Designing a nanobody against a DUF6894 domain-containing protein

A lone phenylalanine is the only aromatic residue in the site considered here, a patch of helix, strand and loop on a DUF6894 domain-containing protein from Sphingomonadales. The binder is a nanobody of 124 residues. All structures and effects on binding are computed rather than measured.

Target sequence: MPHFHFHVSNGTGETRDEEGVDLPDLDAAHARALSGIRSILREELGRGVLDFGGMIRITDPQGRLVREVPFDSAVEVRRSGRPR

Starting nanobody: QLQLVESGGGLVQAGGSLRLSCTASGRIAFMGWFRQGPGKEREFVASILVALGIIYYADSVKGRFTISRDNAKNTLYLQMNSLKSEDTAVYYCAKLNSNSLNPENYANSGDNVWGKGTRVTVSS

Folding the sequences together gives this model.
């Protein structure tokens, strides 16, 4: 299985994924990144904050960038249907 | 209210091993271990970003300590091997602020929730 690293960053700094994880393909890695972002945002939402300034950089074992996943790409914010 | 309960501390000879546990009363996205030795400031030991499995260790414990967790039990573990006298400290489990990705700022966040600590004493 391919090996991927998930480096998380925002305005406060970066958390590097030194160990990485084996996943079947890039689609699986992207799905894992989206899940991770949503978990982070869920925690923040519990405190009344949504901060979309973060990003996950998915790299290979040599550190080459494979995909960037911005936090705002993991959710859709809708305003339609708001009662008036 | 979220509660964190540490266990597993004790007296051990240098070169020995201990396994610390931290049981949380609810789901936590960011968790970590910190320690405060005699006359020292509280310092970062290890952390895990649960959803991604991202693990980070302080340089002083890298290769000797292993963080892990059991999702079914909401339990965080710290396996401590090759213990040294300088590892003597009160070890704290914490829920970390998700907006702080800088390990140096983890202990200073006002939003962290701390356990009561478990004492580890490494003799000789």
């Amino acid at each position: 299985m391919p090996h991927f690293h998930f480096h998380v960053s925002n305005g406060t700094g970066e958390t590097r994924d030194e160990e990485g994880v084996d996943l079947p393909d890039l689609d699986a890695a992207h799905a894992r990144a989206l899940s991770g972002i949503r978990s982070i945002l869920r925690e923040e939402l519990g405190r009344g904050v949504l901060d979309f300034g973060g990003m996950i950089r998915i790299t290979d074992p040599q550190g080459r960038l494979v995909r960037e996943v911005p936090f705002d790409s993991a959710v859709e914010v809708r305003r339609s249907g708001r009662p008036r | 209210q979220l509660q964190l309960v540490e266990s597993g501390g004790g007296l051990v000879q240098a070169g020995g091993s201990l396994r610390l546990s931290c049981t949380a009363s609810g789901r936590i996205a960011f968790m970590g271990w910190f320690r405060q030795g005699p006359g020292k400031e509280r310092e970062f030991v290890a952390s895990i970003l649960v959803a991604l499995g991202i693990i980070y260790y302080a340089d002083s414990v890298k290769g000797r300590f292993t963080i892990s967790r059991d999702n079914a039990k909401n339990t965080l573990y710290l396996q401590m091997n090759s213990l040294k006298s300088e590892d003597t400290a009160v070890y704290y489990c914490a829920k970390l602020n998700s907006n702080s990705l800088n390990p140096e700022n983890y202990a200073n966040s006002g939003d962290n929730v701390w356990g009561k600590g478990t004492r580890v004493t490494v003799s000789s």

Numbering runs sequentially along each chain and follows no antibody scheme. At the start, the binder's Leu52 and Ile54 rest against that phenylalanine, target Phe6. Binder Leu49 meets target Ile40, binder Lys95 forms a salt bridge with target Glu43, and binder Leu101 lies along the target's strand and loop from Val8 to Thr15. Each trial modifies the best design so far, called the parent.

Trial 1. With isoleucine 54 changed to histidine, the interface is predicted to become weaker. The isoleucine lies against target Phe6 and Asp17, whereas the histidine variant cannot be placed reliably on the target. A polar ring may be a poor replacement for a hydrocarbon beside Phe6. The parent is kept.

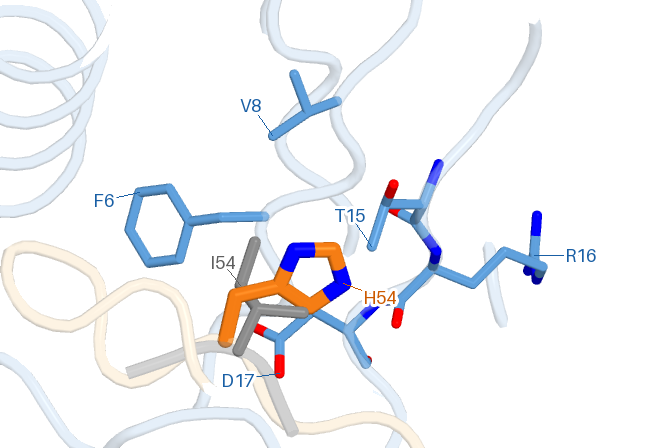
Isoleucine 54 to histidine near target Phe6 and Asp17, with the old side chain in gray, the new one in orange and target residues in blue. Throughout, dashed lines are the polar contacts of just the one model drawn; the description keeps to bonds found in a majority of the models.

Trial 2. For leucine 101 to serine, predicted binding is lower. The leucine covers target Val8 to Asn10 and Gly13 to Thr15, and its backbone hydrogen-bonds to Thr12 and Thr15. The serine variant has no dependable binding geometry, which suggests that the binder's loop, as it stands, relies on the larger side chain. Leucine stays.

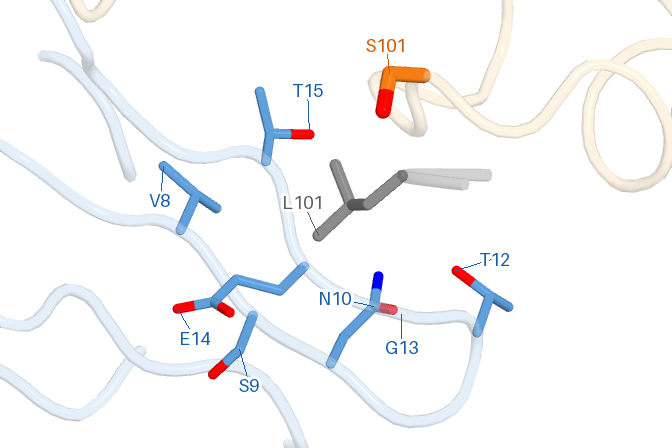
Leucine 101 to serine, overlaid on the parent's pose, beside target Val8 to Asn10 and Thr12 to Thr15.

Trial 3. Once isoleucine 55 is changed to lysine, binding is expected to increase relative to the parent. The isoleucine only grazes target Arg16 and Glu19, while the lysine settles against Glu19. A long, positively charged side chain plausibly suits this acidic loop residue. The Lys55 variant becomes the parent.

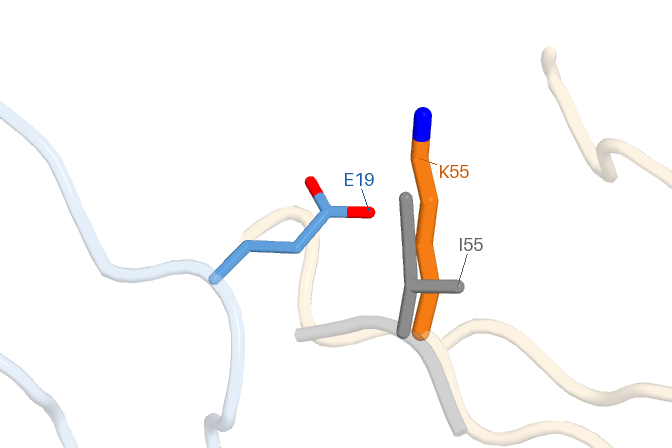
Isoleucine 55 to lysine beside target Glu19.

Trial 4. With alanine 29 changed to aspartate, the modelled interface becomes neither stronger nor weaker. The alanine touches target Glu43. The aspartate hydrogen-bonds to target Ser39 and forms a salt bridge with Arg42, but it also brings negative charge close to Glu43. Attraction and repulsion may roughly cancel, and the substitution is not kept.

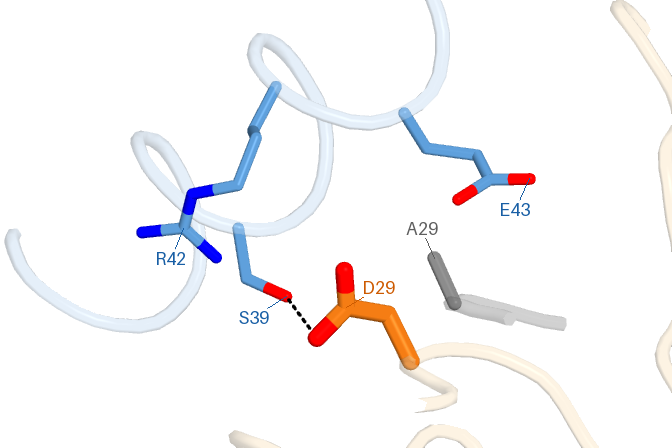
Alanine 29 to aspartate beside target Ser39, Arg42 and Glu43.

Trial 5. For alanine 29 to arginine, computed binding is far lower. The alanine's contact with target Glu43 might seem to invite a positive charge, yet the variant yields no trustworthy arrangement of the complex. Arginine may be too bulky here, or may be repelled by target Arg42. Alanine remains.

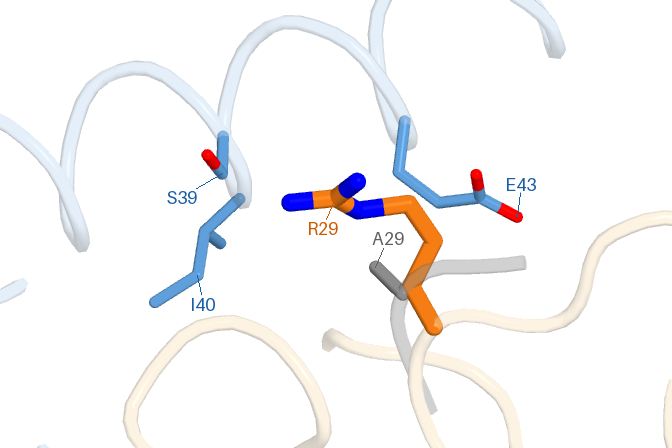
Alanine 29 to arginine beside target Ser39, Ile40 and Glu43.

Trial 6. Once alanine 29 is changed to asparagine, binding is expected to stay level with the parent. The asparagine keeps the contact with target Glu43, adds a backbone hydrogen bond to it, and hydrogen-bonds to Ser39. Polar groups give up bonds to water when they pair, which may be why these additions bring no net gain. The parent stands.

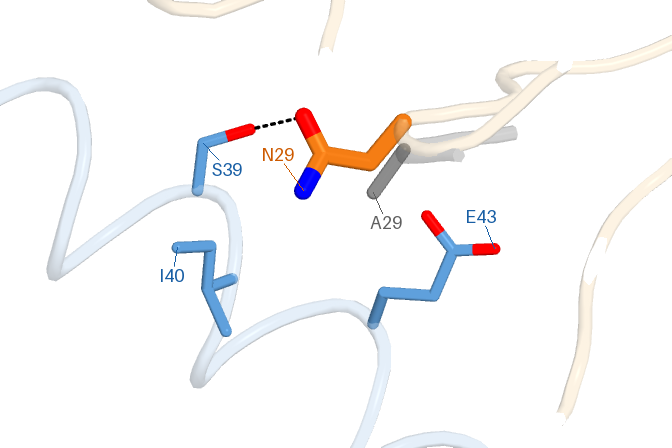
Alanine 29 to asparagine beside target Ser39, Ile40 and Glu43.

Trial 7. With asparagine 97 changed to lysine, the interface is predicted to be about as strong as before. Both side chains merely brush target Arg47, so the new charge probably has little to act on. The lysine is not carried forward.

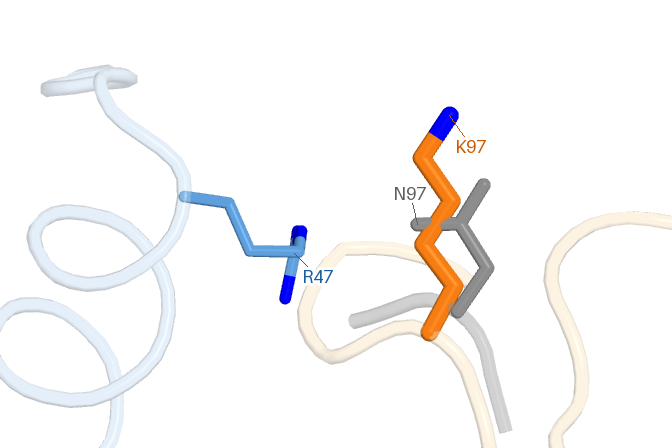
Asparagine 97 to lysine beside target Arg47.

Trial 8. For serine 100 to glycine, predicted binding is steady. The serine makes only marginal contact with target Thr12. The glycine gains a backbone hydrogen bond to target Thr15, but binder Leu101 loses its own bond to that residue. One bond appears to replace the other, and the parent is retained.

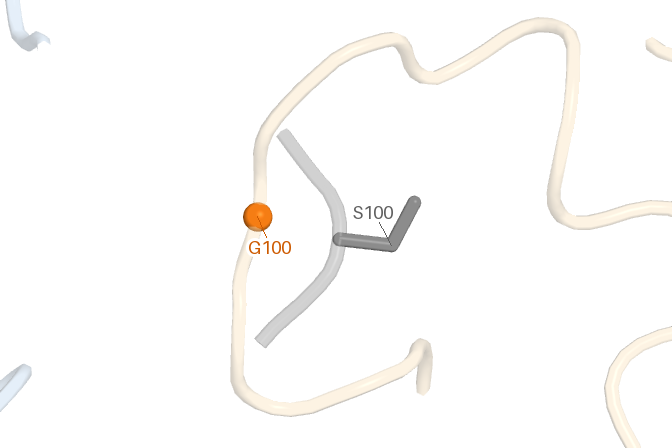
Serine 100 to glycine, with the parent overlaid on the new pose and no target residue near enough to draw.

Trial 9. Once alanine 29 to aspartate, alanine 51 to valine and asparagine 99 to phenylalanine are combined, binding is expected to stay level with the parent. Binder Asp29 again pairs with target Arg42 while sitting near Glu43. The valine rests on target Ser35, Gly36 and Ser39, along a helix the alanine scarcely reaches. Binder position 99 trades a backbone hydrogen bond to target Asn10 for contact with Ile40. The added packing brings no evident benefit, though opposing effects could be hidden within the set. None of the three is kept.

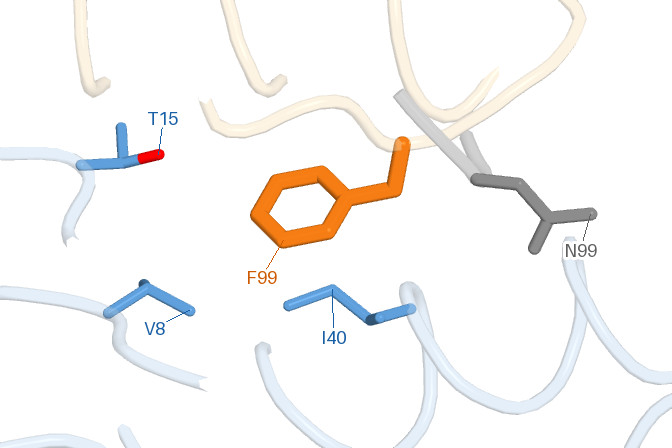
Asparagine 99 to phenylalanine near target Val8, Thr15 and Ile40, with the parent overlaid on the new pose.

Trial 10. With asparagine 97 to proline, asparagine 99 to phenylalanine and leucine 101 to serine made together, the interface is predicted to become much stronger. The proline makes a backbone hydrogen bond to target Arg47, which the asparagine hardly reaches. The phenylalanine replaces the backbone bond to target Asn10 with packing against Val8, Asn10 and Thr15. The serine covers less surface than leucine, but its side chain hydrogen-bonds to target Thr12 and to the backbone of Thr12 and Gly13. Elsewhere, binder Arg27, Phe30 and Ser100 gain contact with target Arg42, Ile40 and Thr12, respectively. Since Ser101 alone is unfavorable in trial 2, its effect seems to depend on its neighbors: proline may stiffen the loop while phenylalanine takes over the nonpolar contacts. No single substitution can be credited, and all three enter the new parent.

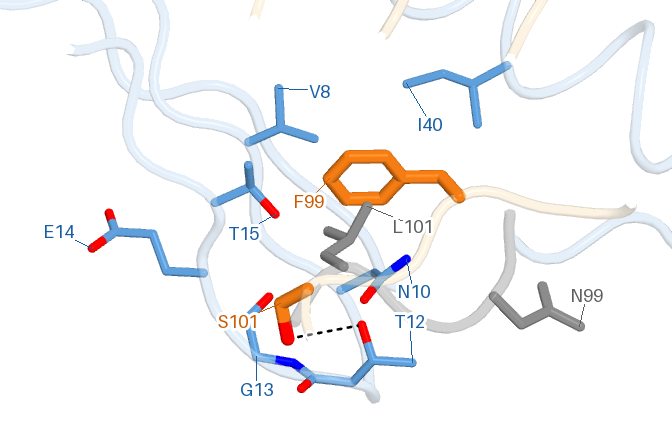
Leucine 101 to serine and asparagine 99 to phenylalanine beside target Val8, Asn10, Thr12 to Thr15 and Ile40.

Trial 11. For phenylalanine 99 to asparagine, serine 100 to glycine and serine 101 to phenylalanine together, computed binding is far lower. Binder Asn99 gives up the ring's packing for a backbone bond to target Asn10 and contact with Glu44, and the glycine only skims target Thr12. Binder Phe101 spreads over a broad patch that includes target Val8, Ile40 and Phe71, but it lacks the serine's side-chain hydrogen bonds. Despite some gains elsewhere, binder Phe30 also loses its hold on target Ile40 and Glu43. Any of these losses could contribute, and the parent is kept.

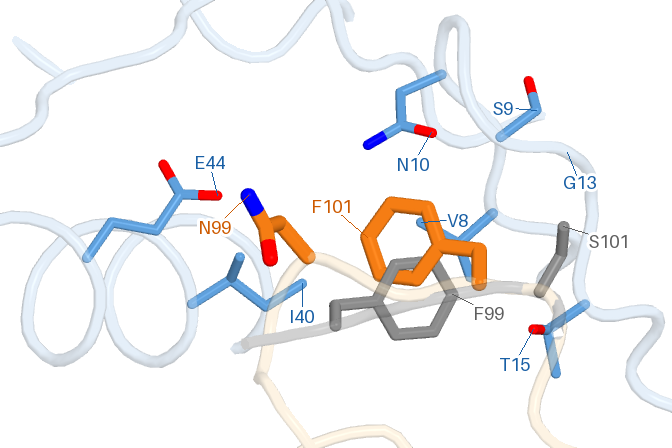
Serine 101 to phenylalanine and phenylalanine 99 to asparagine near target Val8, Asn10, Thr15, Ile40 and Glu44.

Trial 12. Once leucine 52 is changed to glutamate, binding is expected to decrease sharply relative to the parent. The leucine nestles among target Phe6, Arg32 and Gly36, with a backbone hydrogen bond to Arg32. The glutamate variant cannot be positioned with confidence. Burying a carboxylate in this largely nonpolar niche probably costs more than the nearby arginine could repay. Leucine stays.

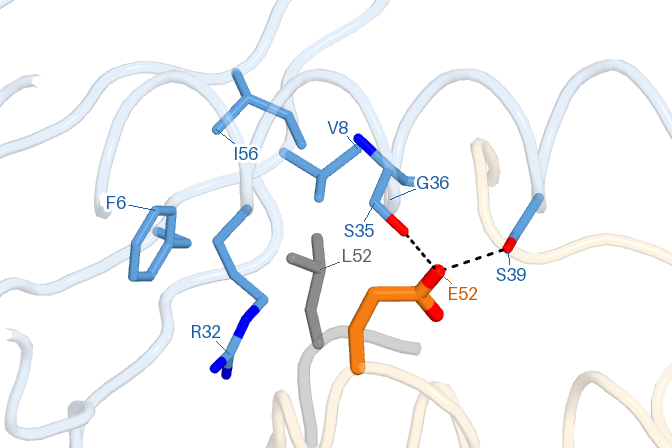
Leucine 52 to glutamate among target Phe6, Arg32, Gly36 and Ile56.

Trial 13. With phenylalanine 30 changed to glycine, the modelled interface becomes much weaker. The ring lies against target Ile40 and Glu43, whereas glycine makes no lasting contact. Binder Leu49 also loses target Ile40, and binder Phe99 shifts from target Thr15 to Ile40. The ring therefore seems both to cover the helix and to hold its neighbors in place, and it is retained.

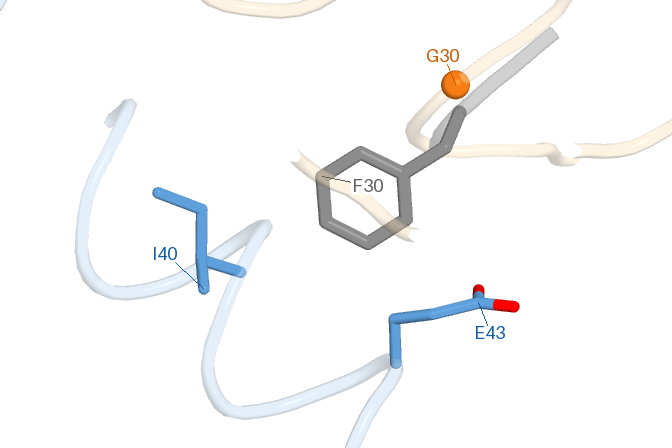
Phenylalanine 30 to glycine beside target Ile40 and Glu43.

Trial 14. For leucine 49 to valine, predicted binding is lower. Leucine reaches target Ile40, but valine, shorter by one carbon, has no consistent partner on the target. The likely cost is a gap in the nonpolar packing. The parent is unchanged.

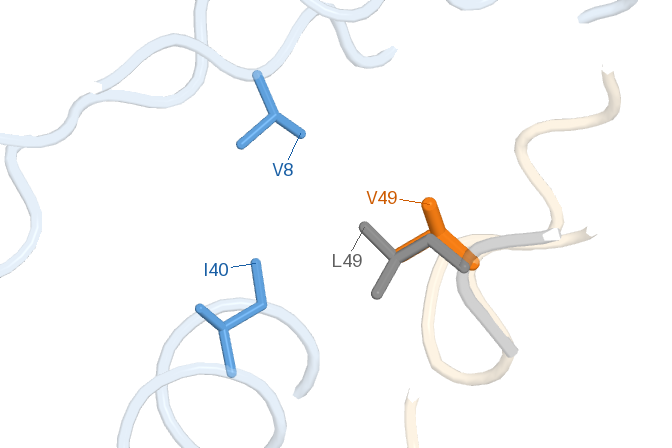
Leucine 49 to valine near target Val8 and Ile40.

Trial 15. Once leucine 49 is changed to phenylalanine, binding is expected to increase relative to the parent. The ring keeps the contact with target Ile40 and extends to Gly36, where the lack of a side chain presumably leaves room on the helix. Among the accompanying shifts, binder Ile54 and Tyr56 gain contact with target Thr15, while binder Phe99 loses target Val8. The progression from valine through leucine to phenylalanine suggests that this position rewards nonpolar reach. The Phe49 variant becomes the parent.

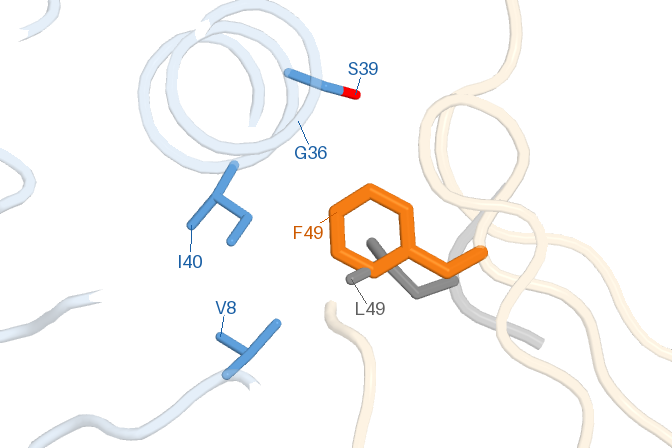
Leucine 49 to phenylalanine near target Val8, Gly36, Ser39 and Ile40.

Trial 16. With alanine 29 changed to aspartate in this parent, the predicted interface becomes neither stronger nor weaker. As in trial 4, the aspartate bonds to target Ser39 and Arg42 but replaces alanine's simple contact with Glu43 by a close approach of like charges. Binder Phe30, Phe49 and Ala51 gain further contact with the helix, to no apparent advantage. Alanine is kept.

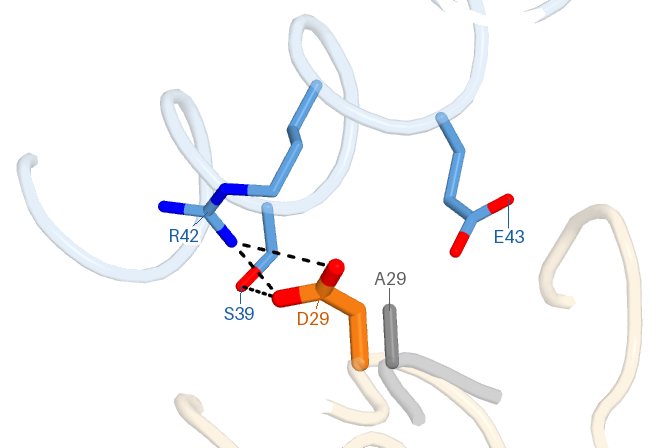
Alanine 29 to aspartate beside target Ser39, Arg42 and Glu43.

The best design overall comes from trial 15 and differs from the start by Phe49, Lys55, Pro97, Phe99 and Ser101. Its interface is modelled with confidence, and its predicted binding is far stronger than that of the starting nanobody.

Final nanobody: QLQLVESGGGLVQAGGSLRLSCTASGRIAFMGWFRQGPGKEREFVASIFVALGIKYYADSVKGRFTISRDNAKNTLYLQMNSLKSEDTAVYYCAKLPSFSSNPENYANSGDNVWGKGTRVTVSS

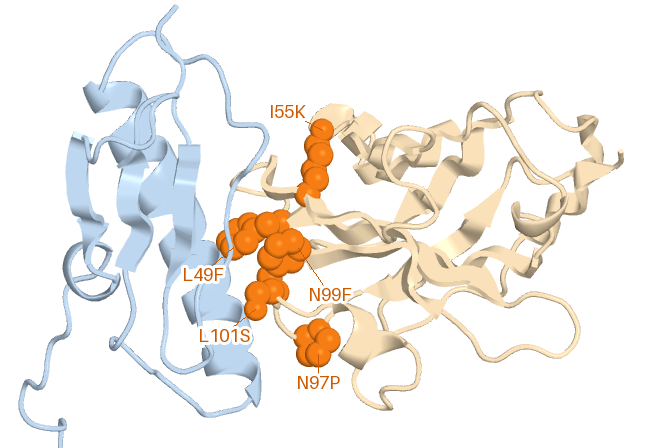
The final complex, with the target in pale blue, the binder in pale orange and the side chains that differ from the start as orange spheres.

Against this target, the predictions favor large nonpolar side chains at the center of the interface: binder Phe30 and Phe49 on target Ile40, and binder Leu52 among target Phe6, Arg32, Gly36 and Ile56. Nearby, binder position 54 does better with isoleucine than with histidine. Complementary charges flank this core, with binder Lys55 and Lys95 forming salt bridges to target Glu19 and Glu43 in the final model, although Lys95 is never varied. The binder's Pro97, Phe99 and Ser101 are favored as a set, even though the serine's hydrogen bonds are not evident in the final model. Binder position 29 accepts alanine, aspartate or asparagine about equally, so extra polar contacts there offer little. The predictions disfavor arginine at binder position 29, glutamate at 52, shrinking the side chain at 30 or 49, and introducing serine at 101 without its loop partners.